# Nanobody replacements against a Desulfovibrionaceae thioesterase superfamily protein

The target was a thioesterase superfamily protein from Desulfovibrionaceae, or possibly one domain of it.

Target sequence: MPEKYLEAVVHADQAVNPLLTTLGIEVLSAGEGQAVLRLPYDRKLLQGAGVVGGGVLATLADEAMAHAVLSTLNNGRVTATVDMSVRYLSPAGAGEDLRAEAVVIRRGSRVIFTRAEIVDSQGLAVASADASFLVSAKKDKA

Starting nanobody: QVQLQESGGGLVQPGGSLRLSCAASGTILRLHLMGWYRQAPGKERELVASIGIAGSTIYAESVEGRFTISRDNVKNTLYLQMNSLKPEDTAMYYCRDGRTNSWGQGTQVTVSS

In silico complex, binder last:
């Protein structure tokens, strides 16, 4: 049931997604095949050259697209990333809050295609991404 | 190939309003970060406003509260509503598709008495 998850995950003290908590990623909205996430500046996310690590940006994009997909799913459906392509366009330095916006661009029967953009507070594109997601029935824990 | 065509510029008195349009072809504006930039003579091009693929907007501090970016996904057109115009807003205004790094040719806005 993505509905209960999505209702919980938008709270600052959410406990339903520990990866987001670990990185400080906030889900601002998720609905109708769209999601907006925020990554507040955190010096612990800078790599050795003083910019946000590429793996962090990839995680932010993947989570944004996954939440966009979840927002289209009915009860009893789950999703997983099949592939993701990320283009790193500009560095994100110290002091920059980041926003990730994702949309579902096409839905097939079992595969959903998505796009994400990560921007800084000045409107500069930091990264862009495309991904596909597998949708399947949630299996009972037998 | 993306093509962007701005229109709606002109001469206007201080305090007046203009609405800029950017018609796009070869791309789908809904799926791209889109922005309006401006360049005054002798100055670098600067961001005025952007609108993201999920609809979030960002404005330069100097225009916040006076300008509104929007788009019409049916007409595939980006807009900039400019109210309470000041002489400092005088510039060539450009539409940009941030995903493809494509630019329009620009439309001139001149604010003078």

The site lay across target strands bearing charged residues (R99, E101, R115, E117) and nonpolar ones (V103, V119), beside the D120 to A125 loop. Both chains began with an R99, so each is identified by its chain.

All structures and binding effects were computed, not measured. Each mutant was made from and compared with the working design, the best so far.

## N101Y

Binder N101, in CDR3, had no consistent target contact. The tyrosine mutant scored below the working design. It could not be placed reliably on the target, leaving the loss unexplained.

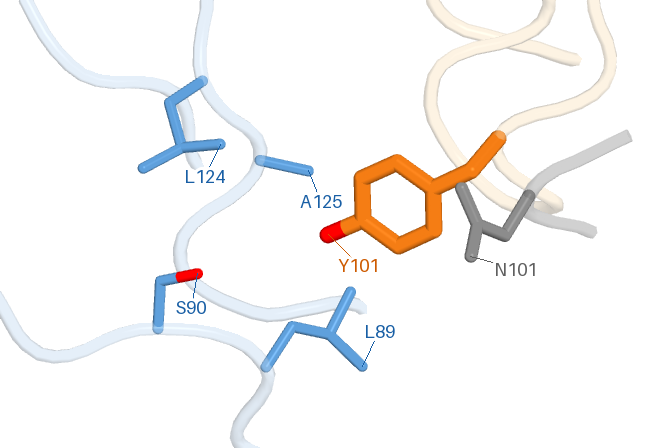
N101Y near target L124 and A125, with the old side chain gray, the new one orange and target residues blue. Only one of the repeated predictions is pictured each time, with dashes for its possible hydrogen bonds; a bond that most other predictions lack is treated as absent in the text.

## L31Y and H32Y

In binder CDR1, L31 rested against target I105 and H32 grazed target R115. Predicted binding was weaker with both replaced by tyrosine. The new contacts were uncertain, but the larger rings may have crowded the strands.

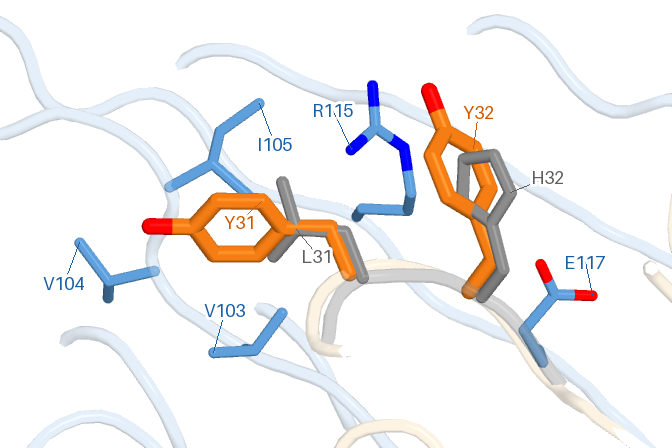
L31Y and H32Y beside target I105 and R115.

## L31I and S56I

Binder L31 touched target I105, while S56 in CDR2 hydrogen-bonded to target R99 and E101. The paired isoleucines were expected to reduce affinity sharply. No dependable arrangement emerged. Losing the serine hydroxyl could have been costly, though that change was not isolated.

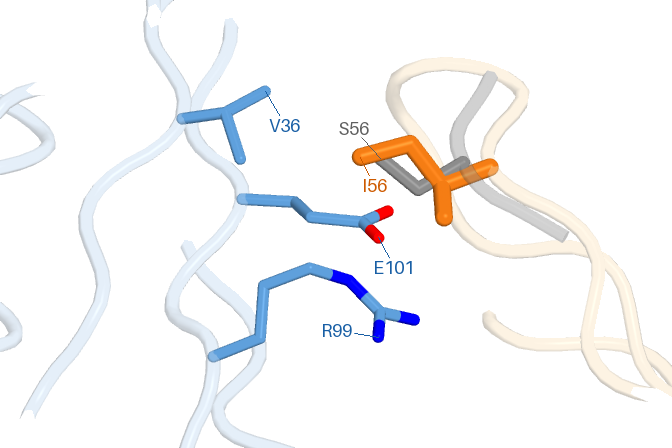
S56I with target V36, R99 and E101.

## L31E

Glutamate replaced the binder leucine lying against target I105. This mutant was predicted to bind far worse. Its placement was unresolved, but a charge probably suited that nonpolar neighbour poorly.

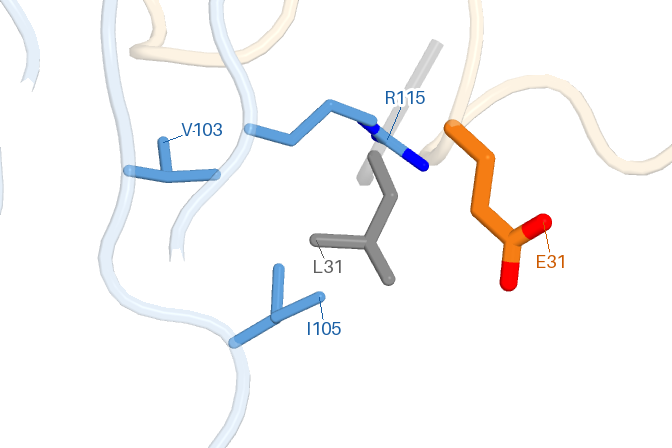
L31E near target V103, I105 and R115.

## L31Q and I53Y

Binder L31 met target I105, and I53 in CDR2 nestled among target E101 to V103 and R115 to E117. Together the replacements scored far below the working design. The model offered no trustworthy contacts, though tyrosine may have been too large for the isoleucine's niche.

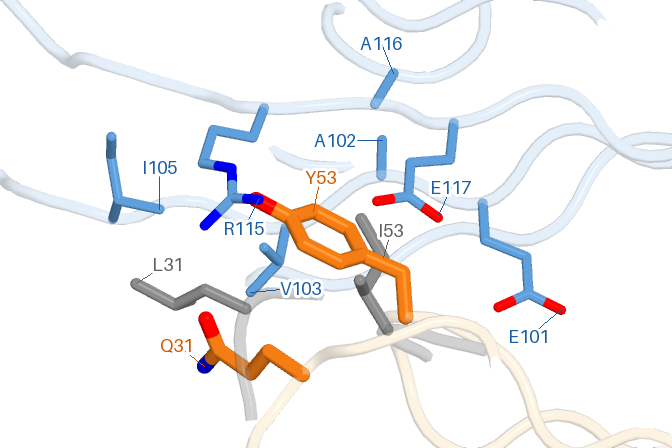
I53Y and L31Q with target E101, V103, I105 and R115.

## L31G and I53H

Glycine removed the binder side chain touching target I105, and histidine replaced the isoleucine against target V103 and A116. The pair was expected to hurt binding. The geometry was uncertain, and lost nonpolar contact at either position could have contributed.

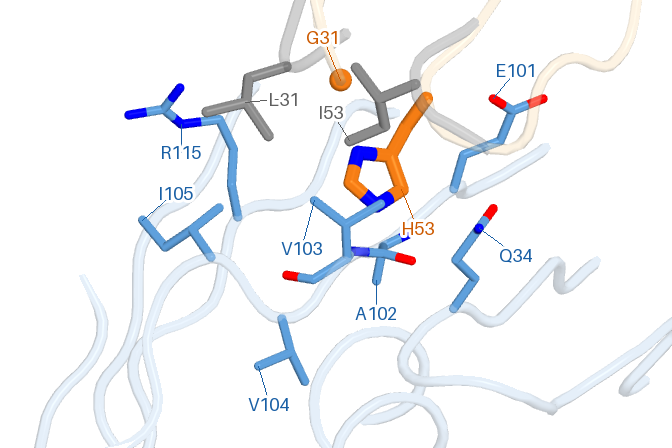
I53H and L31G overlaid on the working design's pose, near target E101, V103 and I105.

## H32S

Binder H32 only brushed target R115. With serine there, predicted binding was weaker. The mutant had no reliable placement, and so light an original contact did not explain why.

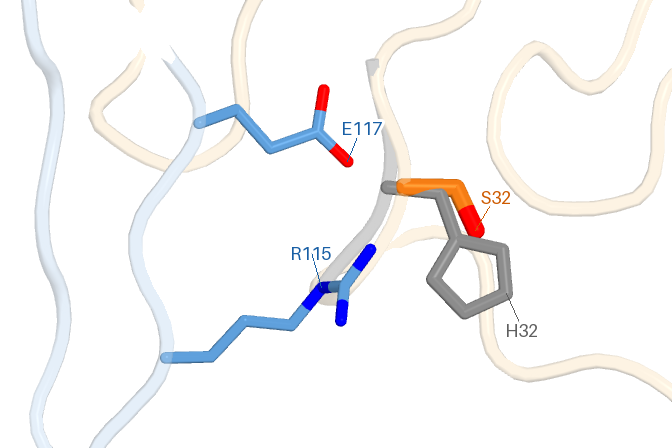
H32S beside target R115 and E117.

## I53H and S56Y

In binder CDR2, I53 lay against the target strands and S56 hydrogen-bonded to target R99 and E101. The mutant was predicted to bind much worse. Its contacts were unresolved, but rings may have disturbed the loop's close approach to target E101.

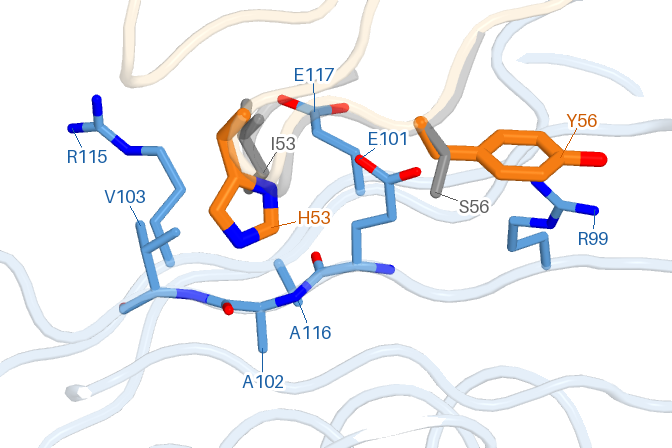
I53H and S56Y overlaid on the working design's pose, with target R99, E101 and V103.

## A54I and R99V

Binder A54 in CDR2 hydrogen-bonded through its backbone to target E101. Binder R99 in CDR3 formed salt bridges with target E117 and D130 while pressing against the like-charged target R115. Replacing both was expected to reduce affinity. Without a credible complex, added bulk and lost polar bonds both remained possible causes.

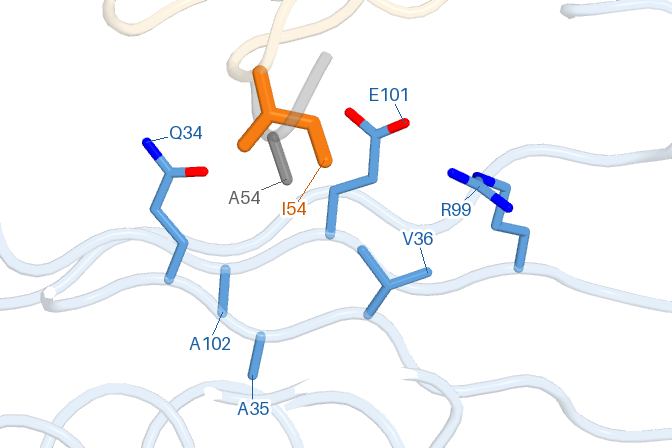
A54I near target Q34, V36 and E101.

## I53L

Binder I53, seated against target V103, A116 and their neighbours, became its isomer leucine. The mutant scored below the working design. No new contacts could be trusted, but the result suggested that shape mattered here beyond hydrophobicity.

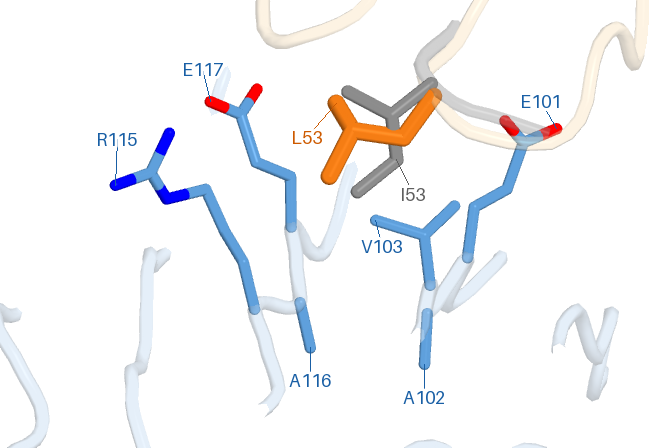
I53L among target E101, V103, A116 and E117.

## I28D and I58R

Binder I28 in CDR1 had no lasting target contact, and I58 in CDR2 touched target S121 and G123. Predicted binding was stronger, and both replacements entered the working design.

Binder D28 likewise found no stable partner. R58 hydrogen-bonded to the target D120 backbone and lay against target S121 and R99, despite the latter's like charge. Arginine's reach to that backbone plausibly helped, but neither replacement was tested alone.

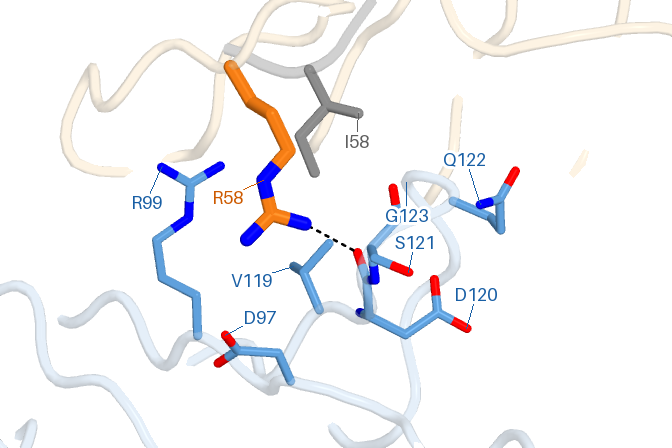
I58R with target R99, D120 and S121.

## G52N and R99Y

Binder G52 in CDR2 skimmed target E101. Binder R99 now paired with target E117, close to target R87 and R115. These replacements were expected to hurt binding badly. The complex was poorly defined, and either asparagine's added side chain or tyrosine's rigid ring might have lacked room.

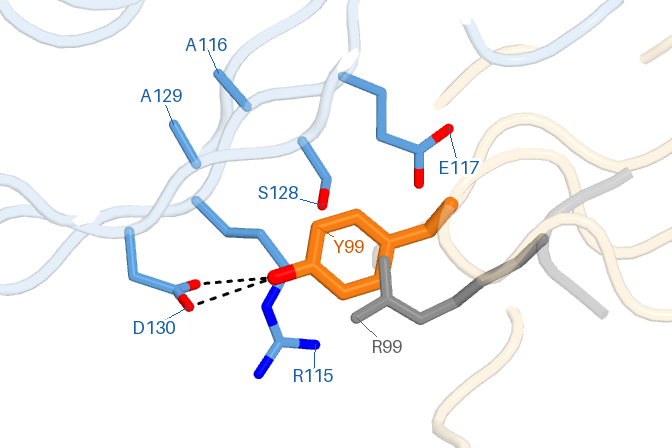
Binder R99Y near target R115, E117 and D130.

## G55N and R99T

Binder G55 in CDR2 scarcely reached target E101, while binder R99 held its salt bridge to target E117 amid positive neighbours. This mutant was predicted to bind far better and became the working design.

Binder T99 hydrogen-bonded to target E117, and N55 only grazed target Q34 and E101. Binder G98 gained a backbone-to-backbone hydrogen bond with target A125, and binder L33 gained contact with target G123 and L124. A small polar threonine may have relieved repulsion while keeping a bond that valine could not make and tyrosine might not fit. Its share could not be separated from that of N55.

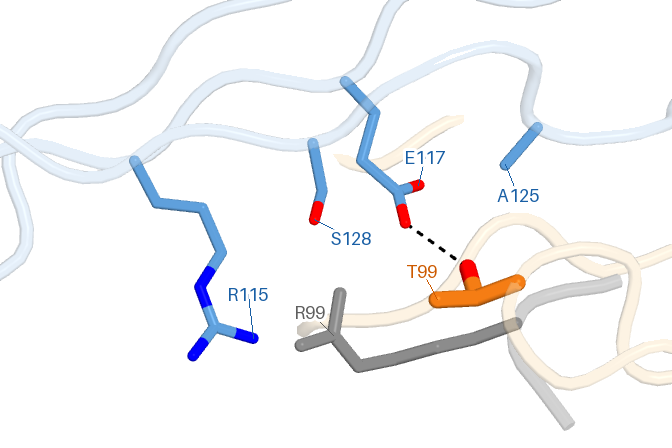
Binder R99T with target R115, E117 and A125.

## N55T and N101L

Binder N55 lightly touched target Q34 and E101, and binder N101 now rested on target L124. Predicted binding was much weaker after both were replaced. With no reliable geometry, the cause stayed unclear.

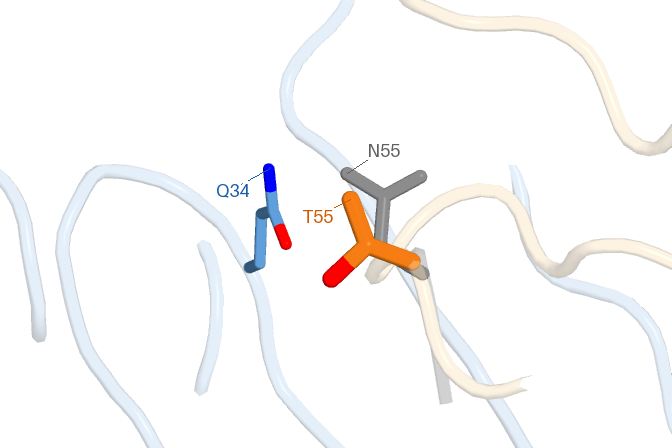
N55T beside target Q34.

## I53R and G98L

Binder I53 occupied its niche by target V103, and G98 in CDR3 bonded to the target A125 backbone. The mutant scored far below the working design. Its contacts were indeterminate. Arginine may have fitted the niche poorly, or leucine may have forced the backbones apart.

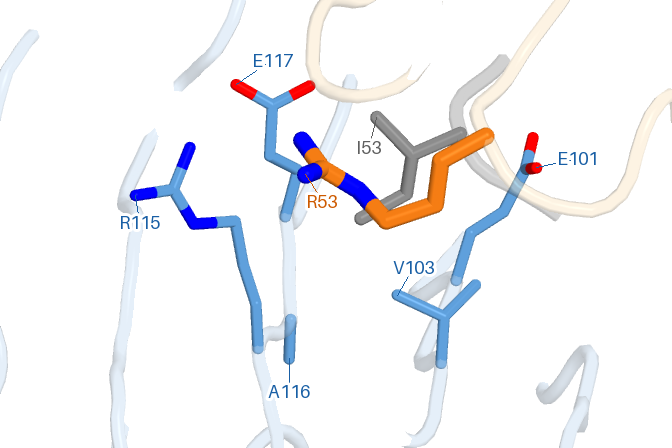
I53R overlaid on the working design's pose, near target V103, R115 and E117.

## L33A

Binder L33 in CDR1 touched target V119, G123 and L124, with a backbone hydrogen bond to target E117. Alanine was expected to enhance affinity and was carried forward.

Binder A33 lost the side-chain contacts but kept the hydrogen bond, and the binder N55 backbone gained one to target E101. Trimming the leucine probably let neighbouring loops settle more favourably.

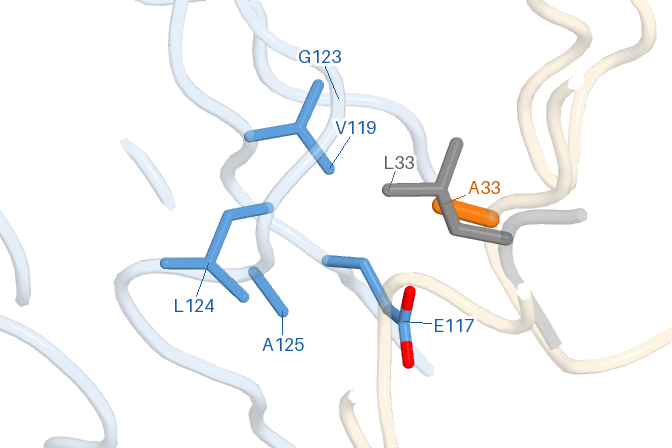
L33A with target E117, V119, G123 and L124.

## R96Q

Binder R96 in CDR3 hydrogen-bonded to the target Q122 backbone and lay along target L124. With glutamine, predicted binding was far weaker, so arginine stayed.

Binder Q96 merely brushed target G123 and L124. Binder R58 gained a bond to the target S121 backbone but no longer rested on target R99. Glutamine was probably too short to hold the target loop as arginine had.

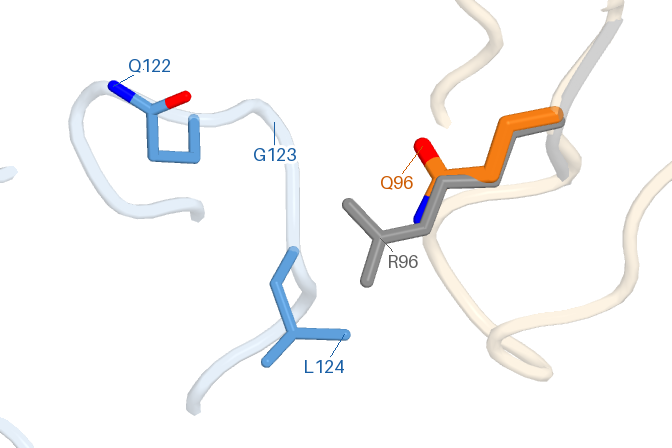
R96Q beside target Q122, G123 and L124.

## Final design and what the predictions favoured

The best design carried I28D, L33A, G55N, I58R and R99T. It was predicted to bind far better than the start, with a confidently modelled interface.

Final sequence: QVQLQESGGGLVQPGGSLRLSCAASGTDLRLHAMGWYRQAPGKERELVASIGIANSTRYAESVEGRFTISRDNVKNTLYLQMNSLKPEDTAMYYCRDGTTNSWGQGTQVTVSS

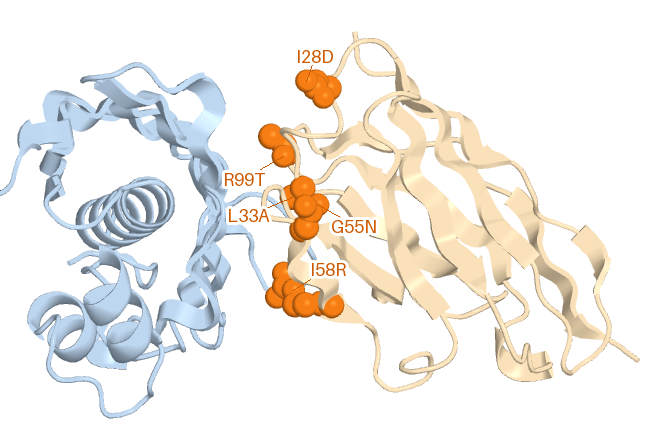
The final complex, with the target pale blue, the binder pale orange and side chains differing from the start as orange spheres.

Along the target strands, the predictions favoured binder backbone hydrogen bonds: from positions 53 to 56 to target E101, from L31 to target R115, and from A33 to target E117. The preferred binder side chains were isoleucine at 53, ahead of even leucine, and a small alanine at 33. The best design also had small hydroxyl residues, S56 facing target R99 and T99 facing target E117, although neither was varied alone.

At the target loop, the predictions favoured a long binder arginine at 96 reaching the backbone, and probably another at 58. Binder G98 paired with target A125, binder N101 rested on target L124, and framework Y37 and L47 met target Q122.

Among single binder replacements, the predictions disfavoured glutamate at 31, serine at 32, leucine at 53, glutamine at 96 and tyrosine at 101. Paired replacements argued more tentatively against rings or charge at 53 and added bulk at 52, 54, 56 and 98.